The target is a BrnT family toxin, the toxin half of a bacterial toxin-antitoxin pair. The site on it combines the N-terminal stretch, a helix with exposed hydrophobic side chains, the charged loop after that helix, and parts of the neighboring strands.

Target sequence: MKRQSDFEWDSEKDKSNQKKHGVSFALAQLAFLDEHRVILEDLEHSRDEKRYYCLGRIADGIMTVRFTYRQDKIKIIGAGYWRKGKQIYERENKIHG

The binder is an antibody Fv, and the starting design is: VH: QVQLQQWGAGLLKPSETLSLTCAVYGGSFKGKSISWIRQPPGKGLEWIGEIDHSGNTNYNPSLKSRVTMSVDTSKNQFSLKVSSVTAADTAVYFCARTDLILSLIAVWGKGTTVTVSS VL: QSVLTQPPSASGTPGQRVSISCSGSSSLLEGNVVWWYQQLPGTAPKLLIFNNDLRPSGVPDRFSGSKSGTSASLAISGLRSEDEADYYCAANDKSQSQSVFGTGTKVTVL

Computed backbone of the complex, before any changes:
Amino acid sequence: MKRQSDFEWDSEKDKSNQKKHGVSFALAQLAFLDEHRVILEDLEHSRDEKRYYCLGRIADGIMTVRFTYRQDKIKIIGAGYWRKGKQIYERENKIHG
Amino acid sequence: QVQLQQWGAGLLKPSETLSLTCAVYGGSFKGKSISWIRQPPGKGLEWIGEIDHSGNTNYNPSLKSRVTMSVDTSKNQFSLKVSSVTAADTAVYFCARTDLILSLIAVWGKGTTVTVSS
Amino acid sequence: QSVLTQPPSASGTPGQRVSISCSGSSSLLEGNVVWWYQQLPGTAPKLLIFNNDLRPSGVPDRFSGSKSGTSASLAISGLRSEDEADYYCAANDKSQSQSVFGTGTKVTVL
């Protein structure tokens, strides 16, 4: 059975993320379209449920998106433009500059 | 940048086997597969099937009995075979990179024209 | 047989709005997302709309998508001559582990 690419999120977390980081979870979906995205497991926070980061380029830069898999959906739990996420993305894709 | 290159025999006689190859350059194999899609002249797109880097396949049920896909993981090359061709198999054949996380056909090759003579 | 049905053609003059419907069974469209592809003459398809209504980087904002129940729609506002192309919706049929393309719509700019 093919995985569904649909996304979900908590609307209050989305509002909070917009206030804190200036990024909506709706926009964060676009990071997953990057063919060069990097997916990493968040081992520190993957105790009961596996958590991940998607590091993906969008128009304004390399976004870090925190997410989990829920059934056949992707649940976004945080998003922003973090320096460490950009550095990992560039290292994994061998980008100089 | 991900690039897809396609090659294979473009002119076939009825009953022959169509054989095409798609090589993938750039990008990671993780979470990706290759889809094959065809388009008869002046007609729409028909999904043929997909294969991942481990060799797992899904085929269009209407074509399944004639279609075989394979992968050479050492060369990152993906193959399509369609047996017992007829004029109805004349089409442009595309390979495309499929994102397994998104289940999305994202990056398309330029296509290979296959003509089956009458 | 899983089918996504589109009108075979649509047309408009420069500056007008053109809409393309995409309909199918509930197994294809309910609880699923729809993508749209643009195919310019003689070229491979290109992703135009992601997950019902999102525009990938580089797609003009005059292209928009929507989805309701078992129907999806692509709209082109401010129609331009370079929009003359074939347009396909697509979805995954999870019950049959296959991807399905719509029947296609040729957009003509008059």
């Amino acid at each position: 059975m093919k995985r569904q690419s649909d996304f979900e999120w908590d609307s209050e977390k989305d509002k909070s993320n917009q206030k804190k980081h200036g990024v909506s979870f709706a926009l964060a979906q676009l990071a997953f379209l990057d063919e060069h995205r990097v997916i990493l497991e968040d081992l520190e926070h993957s105790r009961d449920e596996k958590r991940y980061y998607c590091l993906g380029r969008i128009a304004d830069g390399i976004m870090t998106v925190r997410f989990t898999y829920r059934q056949d959906k992707i649940k976004i739990i945080g998003a922003g433009y973090w320096r460490k996420g950009k550095q990992i993305y560039e290292r994994e894709n061998k980008i100089h500059g | 940048q991900v690039q897809l290159q396609q090659w294979g025999a473009g002119l076939l006689k009825p009953s022959e086997t169509l054989s095409l190859t798609c090589a993938v350059y750039g990008g990671s194999f993780k979470g990706k597969s290759i889809s094959w899609i065809r388009q008869p002249p002046g007609k729409g797109l028909e999904w043929i099937g997909e294969i991942d880097h481990s060799g797992n396949t899904n085929y269009n049920p209407s074509l399944k009995s004639r279609v075989t896909m394979s992968v050479d993981t050492s060369k990152n090359q993906f193959s399509l075979k369609v047996s017992s061709v007829t004029a109805a198999d004349t089409a442009v054949y595309f390979c495309a990179r499929t994102d397994l996380i998104l289940s999305l056909i994202a990056v398309w090759g330029k296509g290979t024209t296959v003509t089956v003579s009458s | 047989q899983s089918v996504l049905t589109q009108p075979p053609s649509a047309s408009g003059t420069p500056g007008q709005r053109v809409s393309i419907s995409c309909s199918g069974s509930s197994s294809l469209l309910e609880g699923n997302v729809v993508w749209w592809y643009q195919q310019l003459p003689g070229t491979a398809p290109k992703l135009l709309i992601f997950n019902n209504d999102l525009r990938p980087s580089g797609v003009p904002d005059r292209f928009s998508g929507s989805k309701s129940g078992t129907s999806a729609s692509l709209a082109i506002s401010g129609l331009r001559s370079e929009d003359e192309a074939d347009y396909y919706c697509a979805a995954n049929d999870k019950s049959q582990s296959q991807s399905v393309f719509g029947t296609g719509t040729k957009v003509t700019v008059l």

All structures and binding effects here come from a computer model's assessment of the interface, not from measurement. Numbering is sequential along each chain, and binder residues are marked VH or VL.

At the start, VH Leu102 and VL Phe50 lie against the target's Phe7 and Leu33. Salt bridges surround this hydrophobic patch: VH Lys32 and VH Arg97 pair with target Glu35, VH Asp99 with target Arg37, and VL Lys94 with target Asp72. Each design is compared with the working design, meaning the best one so far.

Glutamine in place of VL Asn51, in CDR-L2, has a neutral predicted influence on binding. The asparagine only grazes the target's Ser5, Phe7 and Gln29, while the longer glutamine rests against Phe7. Elsewhere, VH Leu100 gains contact with target Arg3 and a backbone hydrogen bond with target Gln4. These additions bring no clear advantage, and the working design keeps its asparagine.

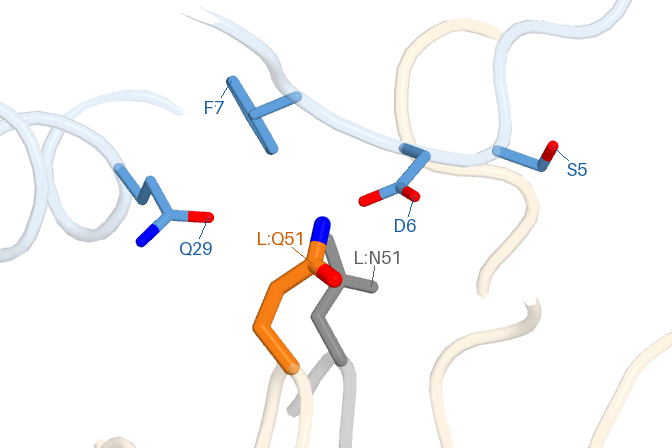
Glutamine (orange) in place of VL Asn51 (gray), with the target's Ser5, Asp6, Phe7 and Gln29 in blue. Throughout, dashed lines are the polar contacts of just the one model drawn; the description keeps to bonds found in a majority of the models.

In CDR-L3, arginine in place of VL Lys94 is predicted to leave binding about as it is. Both side chains form a salt bridge with target Asp72, so either positive group seems to serve. The lysine stays.

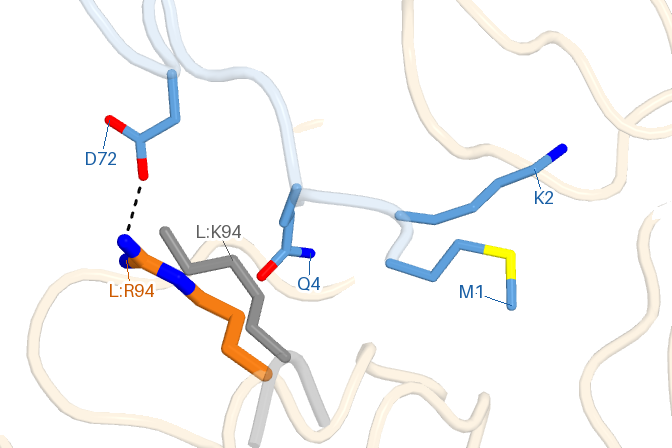
Arginine in place of VL Lys94, with the target's Met1, Lys2, Gln4 and Asp72.

For phenylalanine in place of VL Pro56, in CDR-L2, the computed call on binding is strongly unfavorable. Proline sits against Leu33 of the target helix, whereas the model cannot place the phenylalanine variant reliably, so its contacts are unknown. Proline is compact and restricts the backbone, and either property may matter here. The replacement is dropped.

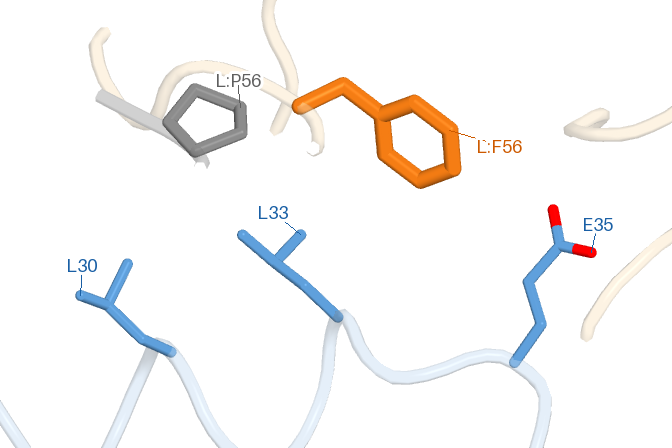
Phenylalanine in place of VL Pro56, with the target's Leu30, Leu33 and Glu35.

Computed against the working design, phenylalanine in place of VH Leu100, in CDR-H3, comes out negative for binding. Leucine makes only glancing contact with target Arg3, and phenylalanine does little more, brushing Arg3 and Gln4. Such faint contacts do not explain the loss, though the rigid ring may fit this part of the loop less well. Leucine is retained.

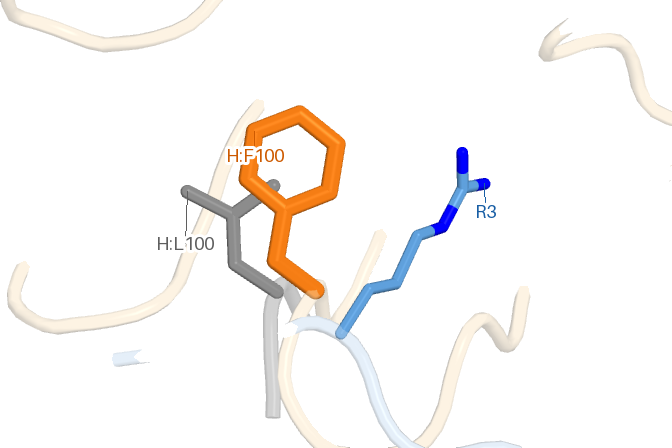
Phenylalanine in place of VH Leu100, with the target's Arg3.

Once tryptophan is introduced in place of VL Pro56, the Fv is predicted to become a much weaker binder. Where proline has a defined contact with target Leu33, this variant has no trustworthy bound arrangement. Together with the phenylalanine result, that suggests a large aromatic ring is a poor substitute, even beside a hydrophobic target residue. The working design is unchanged.

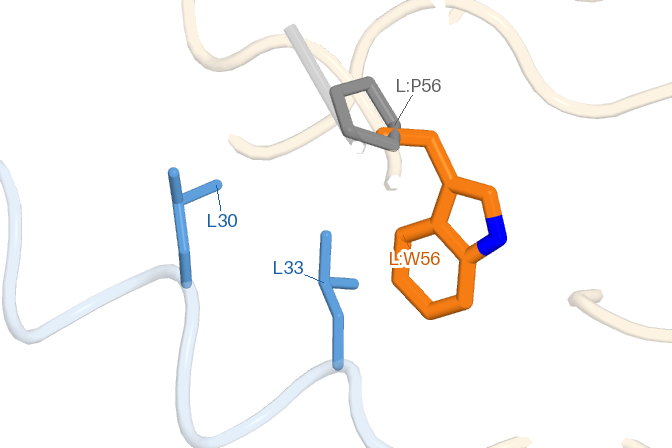
Tryptophan in place of VL Pro56, overlaid on the earlier design's pose, with the target's Leu30 and Leu33.

Aspartate in place of VL Pro56 disfavors binding in the model, though less severely than the aromatic residues do. Again the pose is too uncertain to say what succeeds the contact with target Leu33. A carboxylate is a poor partner for leucine, and since aspartate is small, bulk alone cannot account for all three results. The likelier common cause is the loss of proline's particular fit or backbone constraint. Proline stays.

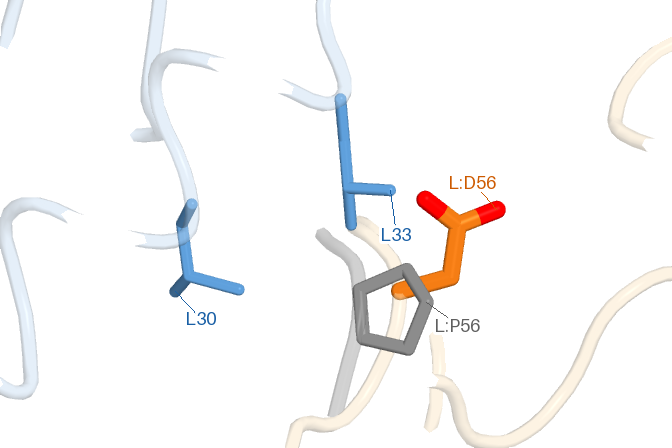
Aspartate in place of VL Pro56, overlaid on the earlier design's pose, with the target's Leu30 and Leu33.

In CDR-L1, serine in place of VL Asn32 leaves predicted binding essentially unchanged. Asparagine just reaches target Gln4, and the shorter serine has no consistent contact with the target. That marginal touch apparently contributes little, and the replacement is not carried forward.

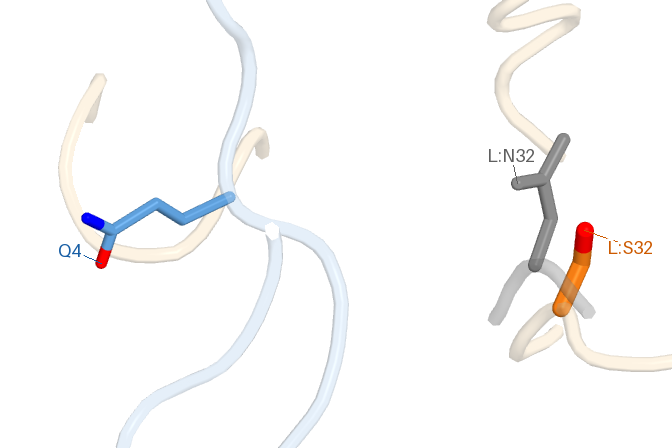
Serine in place of VL Asn32, with the target's Gln4.

When aspartate in place of VL Ser99, in CDR-L3, is evaluated for binding, the prediction is favorable. Serine has no stable partner on the target, but aspartate forms a salt bridge with Arg3. The heavy chain engages the same stretch: VH Leu100 now lies against target Arg3 and makes a backbone-to-backbone hydrogen bond with target Gln4, while VH Ser103 hydrogen bonds to that arginine. Giving the arginine a countercharge plausibly helps settle the target's N-terminus between the two CDR3 loops. This becomes the working design.

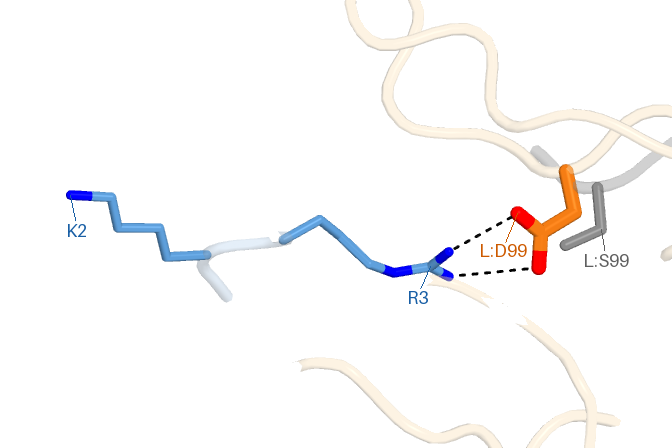
Aspartate in place of VL Ser99, with the target's Lys2 and Arg3.

Computed against this new working design, glutamine in place of VL Asn51 is positive for binding. Here asparagine touches target Phe7 and hydrogen bonds to target Gln29, while glutamine shows only the Phe7 contact, so the contacts do not account for the gain. The same replacement is neutral without VL Asp99, which suggests that its value depends on how the rest of the interface is seated. The glutamine is carried forward.

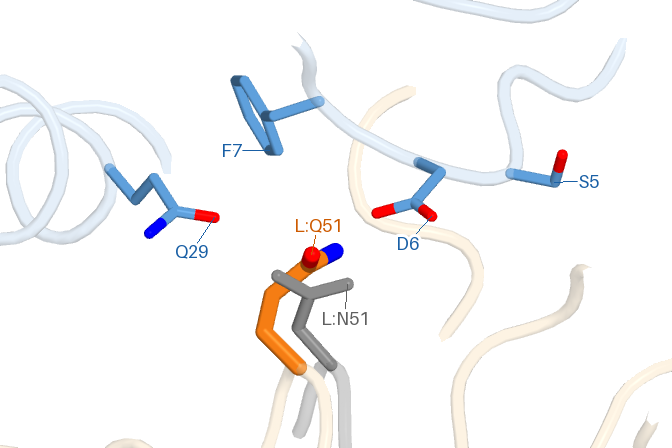
Glutamine in place of VL Asn51, with the target's Ser5, Asp6, Phe7 and Gln29.

With phenylalanine in place of VL Asn92, in CDR-L3, the Fv becomes a tighter binder in the model. Asparagine scarcely meets target Arg3, whereas phenylalanine packs against it. An aromatic ring can lie along an arginine's aliphatic stem or face its flat, positive guanidinium group, and either could complement the salt bridge from VL Asp99. The phenylalanine joins the working design.

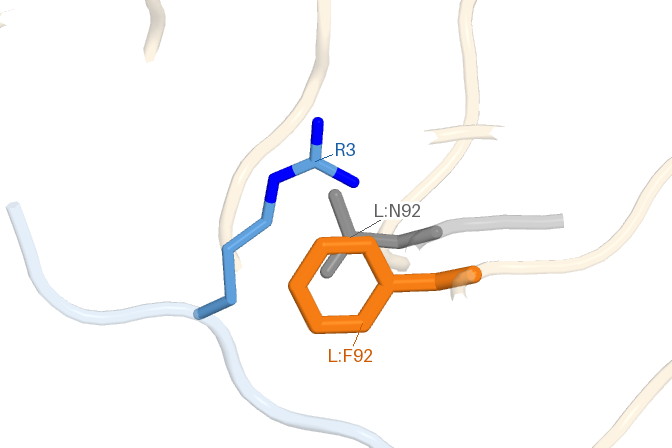
Phenylalanine in place of VL Asn92, with the target's Arg3.

Aspartate in place of VH Gly31, in CDR-H1, is predicted to favor binding. Glycine lightly touches target Arg37, and aspartate skims both Arg37 and Ile39 without forming a salt bridge. Elsewhere, a close approach between the like charges of VH Asp99 and target Glu35 disappears, as does the hydrogen bond from VH Ser103 to target Arg3. The benefit may be electrostatic, with less repulsion and an extra negative charge near Arg37, but these mixed changes do not settle the cause. The aspartate is kept.

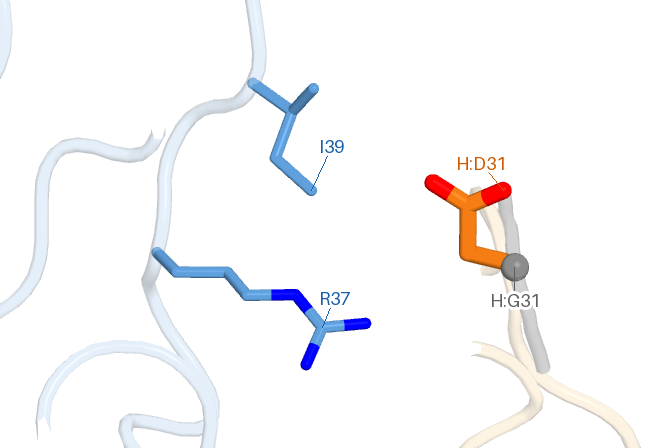
Aspartate in place of VH Gly31, with the target's Arg37 and Ile39.

Back in CDR-H3, valine in place of VH Leu100 weakens predicted binding. Leucine by now lies against both Met1 and Arg3 of the target. Valine preserves the Arg3 contact and the backbone hydrogen bond with target Gln4 but loses Met1, which also slips away from VH Asn56. Valine is probably too short, and since the larger phenylalanine also falls behind in an earlier background, leucine's shape seems to matter as well as its reach. Leucine stays.

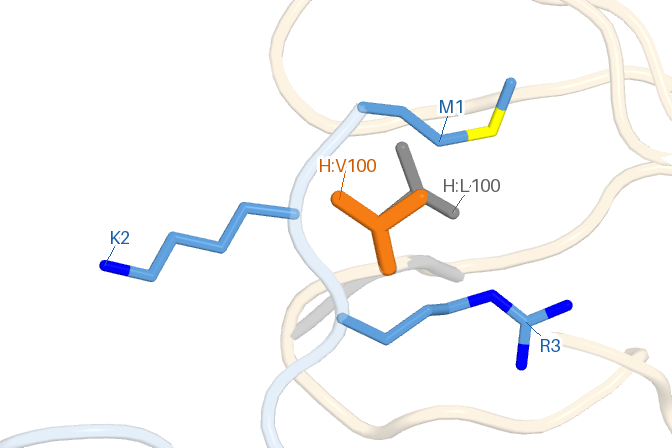
Valine in place of VH Leu100, with the target's Met1, Lys2 and Arg3.

For threonine in place of VL Val33, in CDR-L1, the model's call on binding is neutral. The two side chains are nearly the same shape, and both rest against target Asp6. Threonine's hydroxyl picks up no hydrogen bond to the target, which may be why it adds nothing. The working design keeps valine.

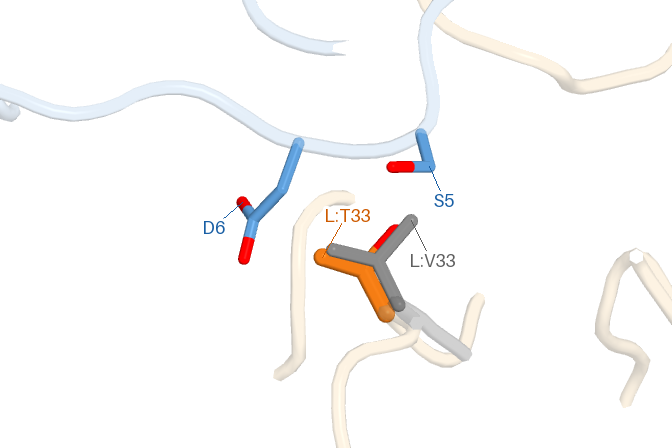
Threonine in place of VL Val33, with the target's Ser5 and Asp6.

Computed against the current working design, arginine in place of VL Lys94 is flat for binding. It preserves the salt bridge to target Asp72 and adds packing against that residue and target Ser5. Meanwhile VH Ser103 regains its hydrogen bond to target Arg3, and VH Ile101 loses contact with target Arg37. These shifts may cancel, or the charge may simply be what counts at this position. Lysine remains.

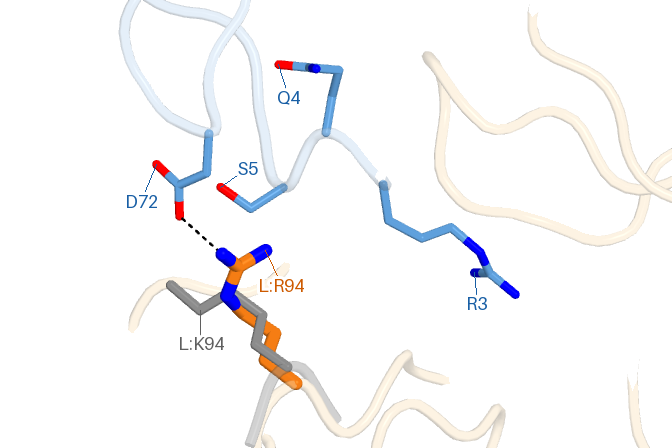
Arginine in place of VL Lys94, with the target's Arg3, Gln4, Ser5 and Asp72.

Once asparagine is put back in place of VL Gln51, the Fv is expected to be a weaker binder. In this background glutamine hydrogen bonds to the target's Asp6 and Gln29 and lies against Phe7, while asparagine holds only the bond to Gln29. The extra methylene appears to let glutamine span the target's N-terminal strand and helix, given the other replacements now present. Glutamine stays.

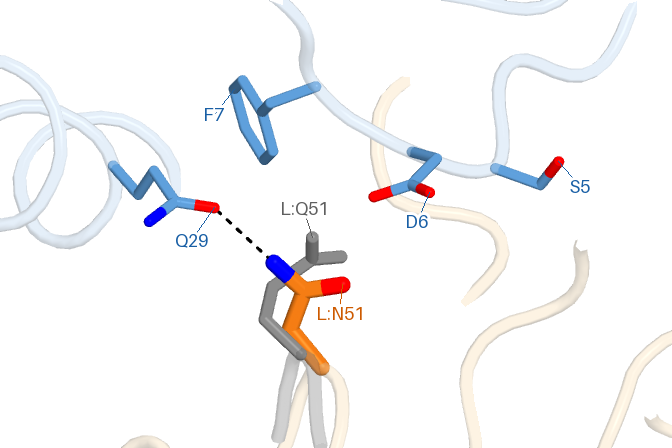
Asparagine in place of VL Gln51, with the target's Ser5, Asp6, Phe7 and Gln29.

The top-ranked design of the series carries aspartate in place of VH Gly31, glutamine in place of VL Asn51, phenylalanine in place of VL Asn92 and aspartate in place of VL Ser99. Its predicted binding is far better than that of the starting design, and its interface is modelled with confidence.

Its sequence is: VH: QVQLQQWGAGLLKPSETLSLTCAVYGGSFKDKSISWIRQPPGKGLEWIGEIDHSGNTNYNPSLKSRVTMSVDTSKNQFSLKVSSVTAADTAVYFCARTDLILSLIAVWGKGTTVTVSS VL: QSVLTQPPSASGTPGQRVSISCSGSSSLLEGNVVWWYQQLPGTAPKLLIFQNDLRPSGVPDRFSGSKSGTSASLAISGLRSEDEADYYCAAFDKSQSQDVFGTGTKVTVL

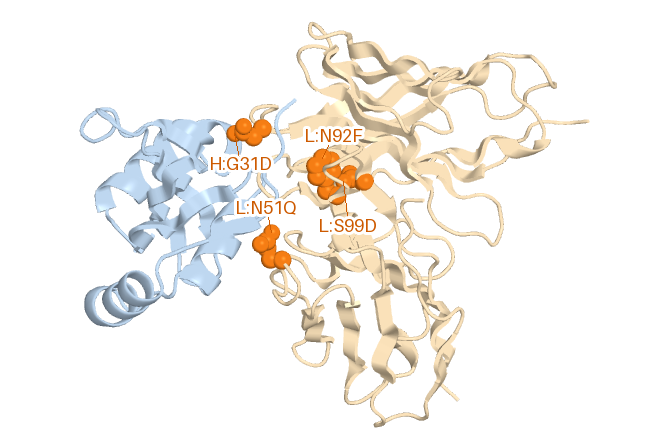
The whole final complex, with the target in pale blue, the binder in pale orange and the side chains that differ from the start as orange spheres.

Taken together, the predictions favor a binder that covers the target's hydrophobic patch and also holds its N-terminus. On the patch, VH Ile101 and Leu102 and VL Leu47, Phe50 and Pro56 supply nonpolar surface for the target's Phe7, Leu30, Phe32, Leu33 and Ile74, although only the proline is varied here. At the N-terminus, target Arg3 is best served by a negative charge at VL 99, alongside VH Glu50, and an aromatic ring at VL 92. Leucine at VH 100 covers the target's Met1 and Arg3 while its backbone pairs with Gln4. In that setting, glutamine is preferred at VL 51, where it reaches the target's Asp6, Phe7 and Gln29.

Around the edge, the favored design matches charges: VH Lys32 and Arg97 for target Glu35, VH Asp99 and more loosely VH Asp31 for target Arg37, and either lysine or arginine at VL 94 for target Asp72. Serine at VL 32 and threonine at VL 33 are tolerated without benefit. The predictions argue against aromatic residues or aspartate in place of VL Pro56, phenylalanine or valine in place of VH Leu100, and shortening VL Gln51 once the rest of this interface is assembled.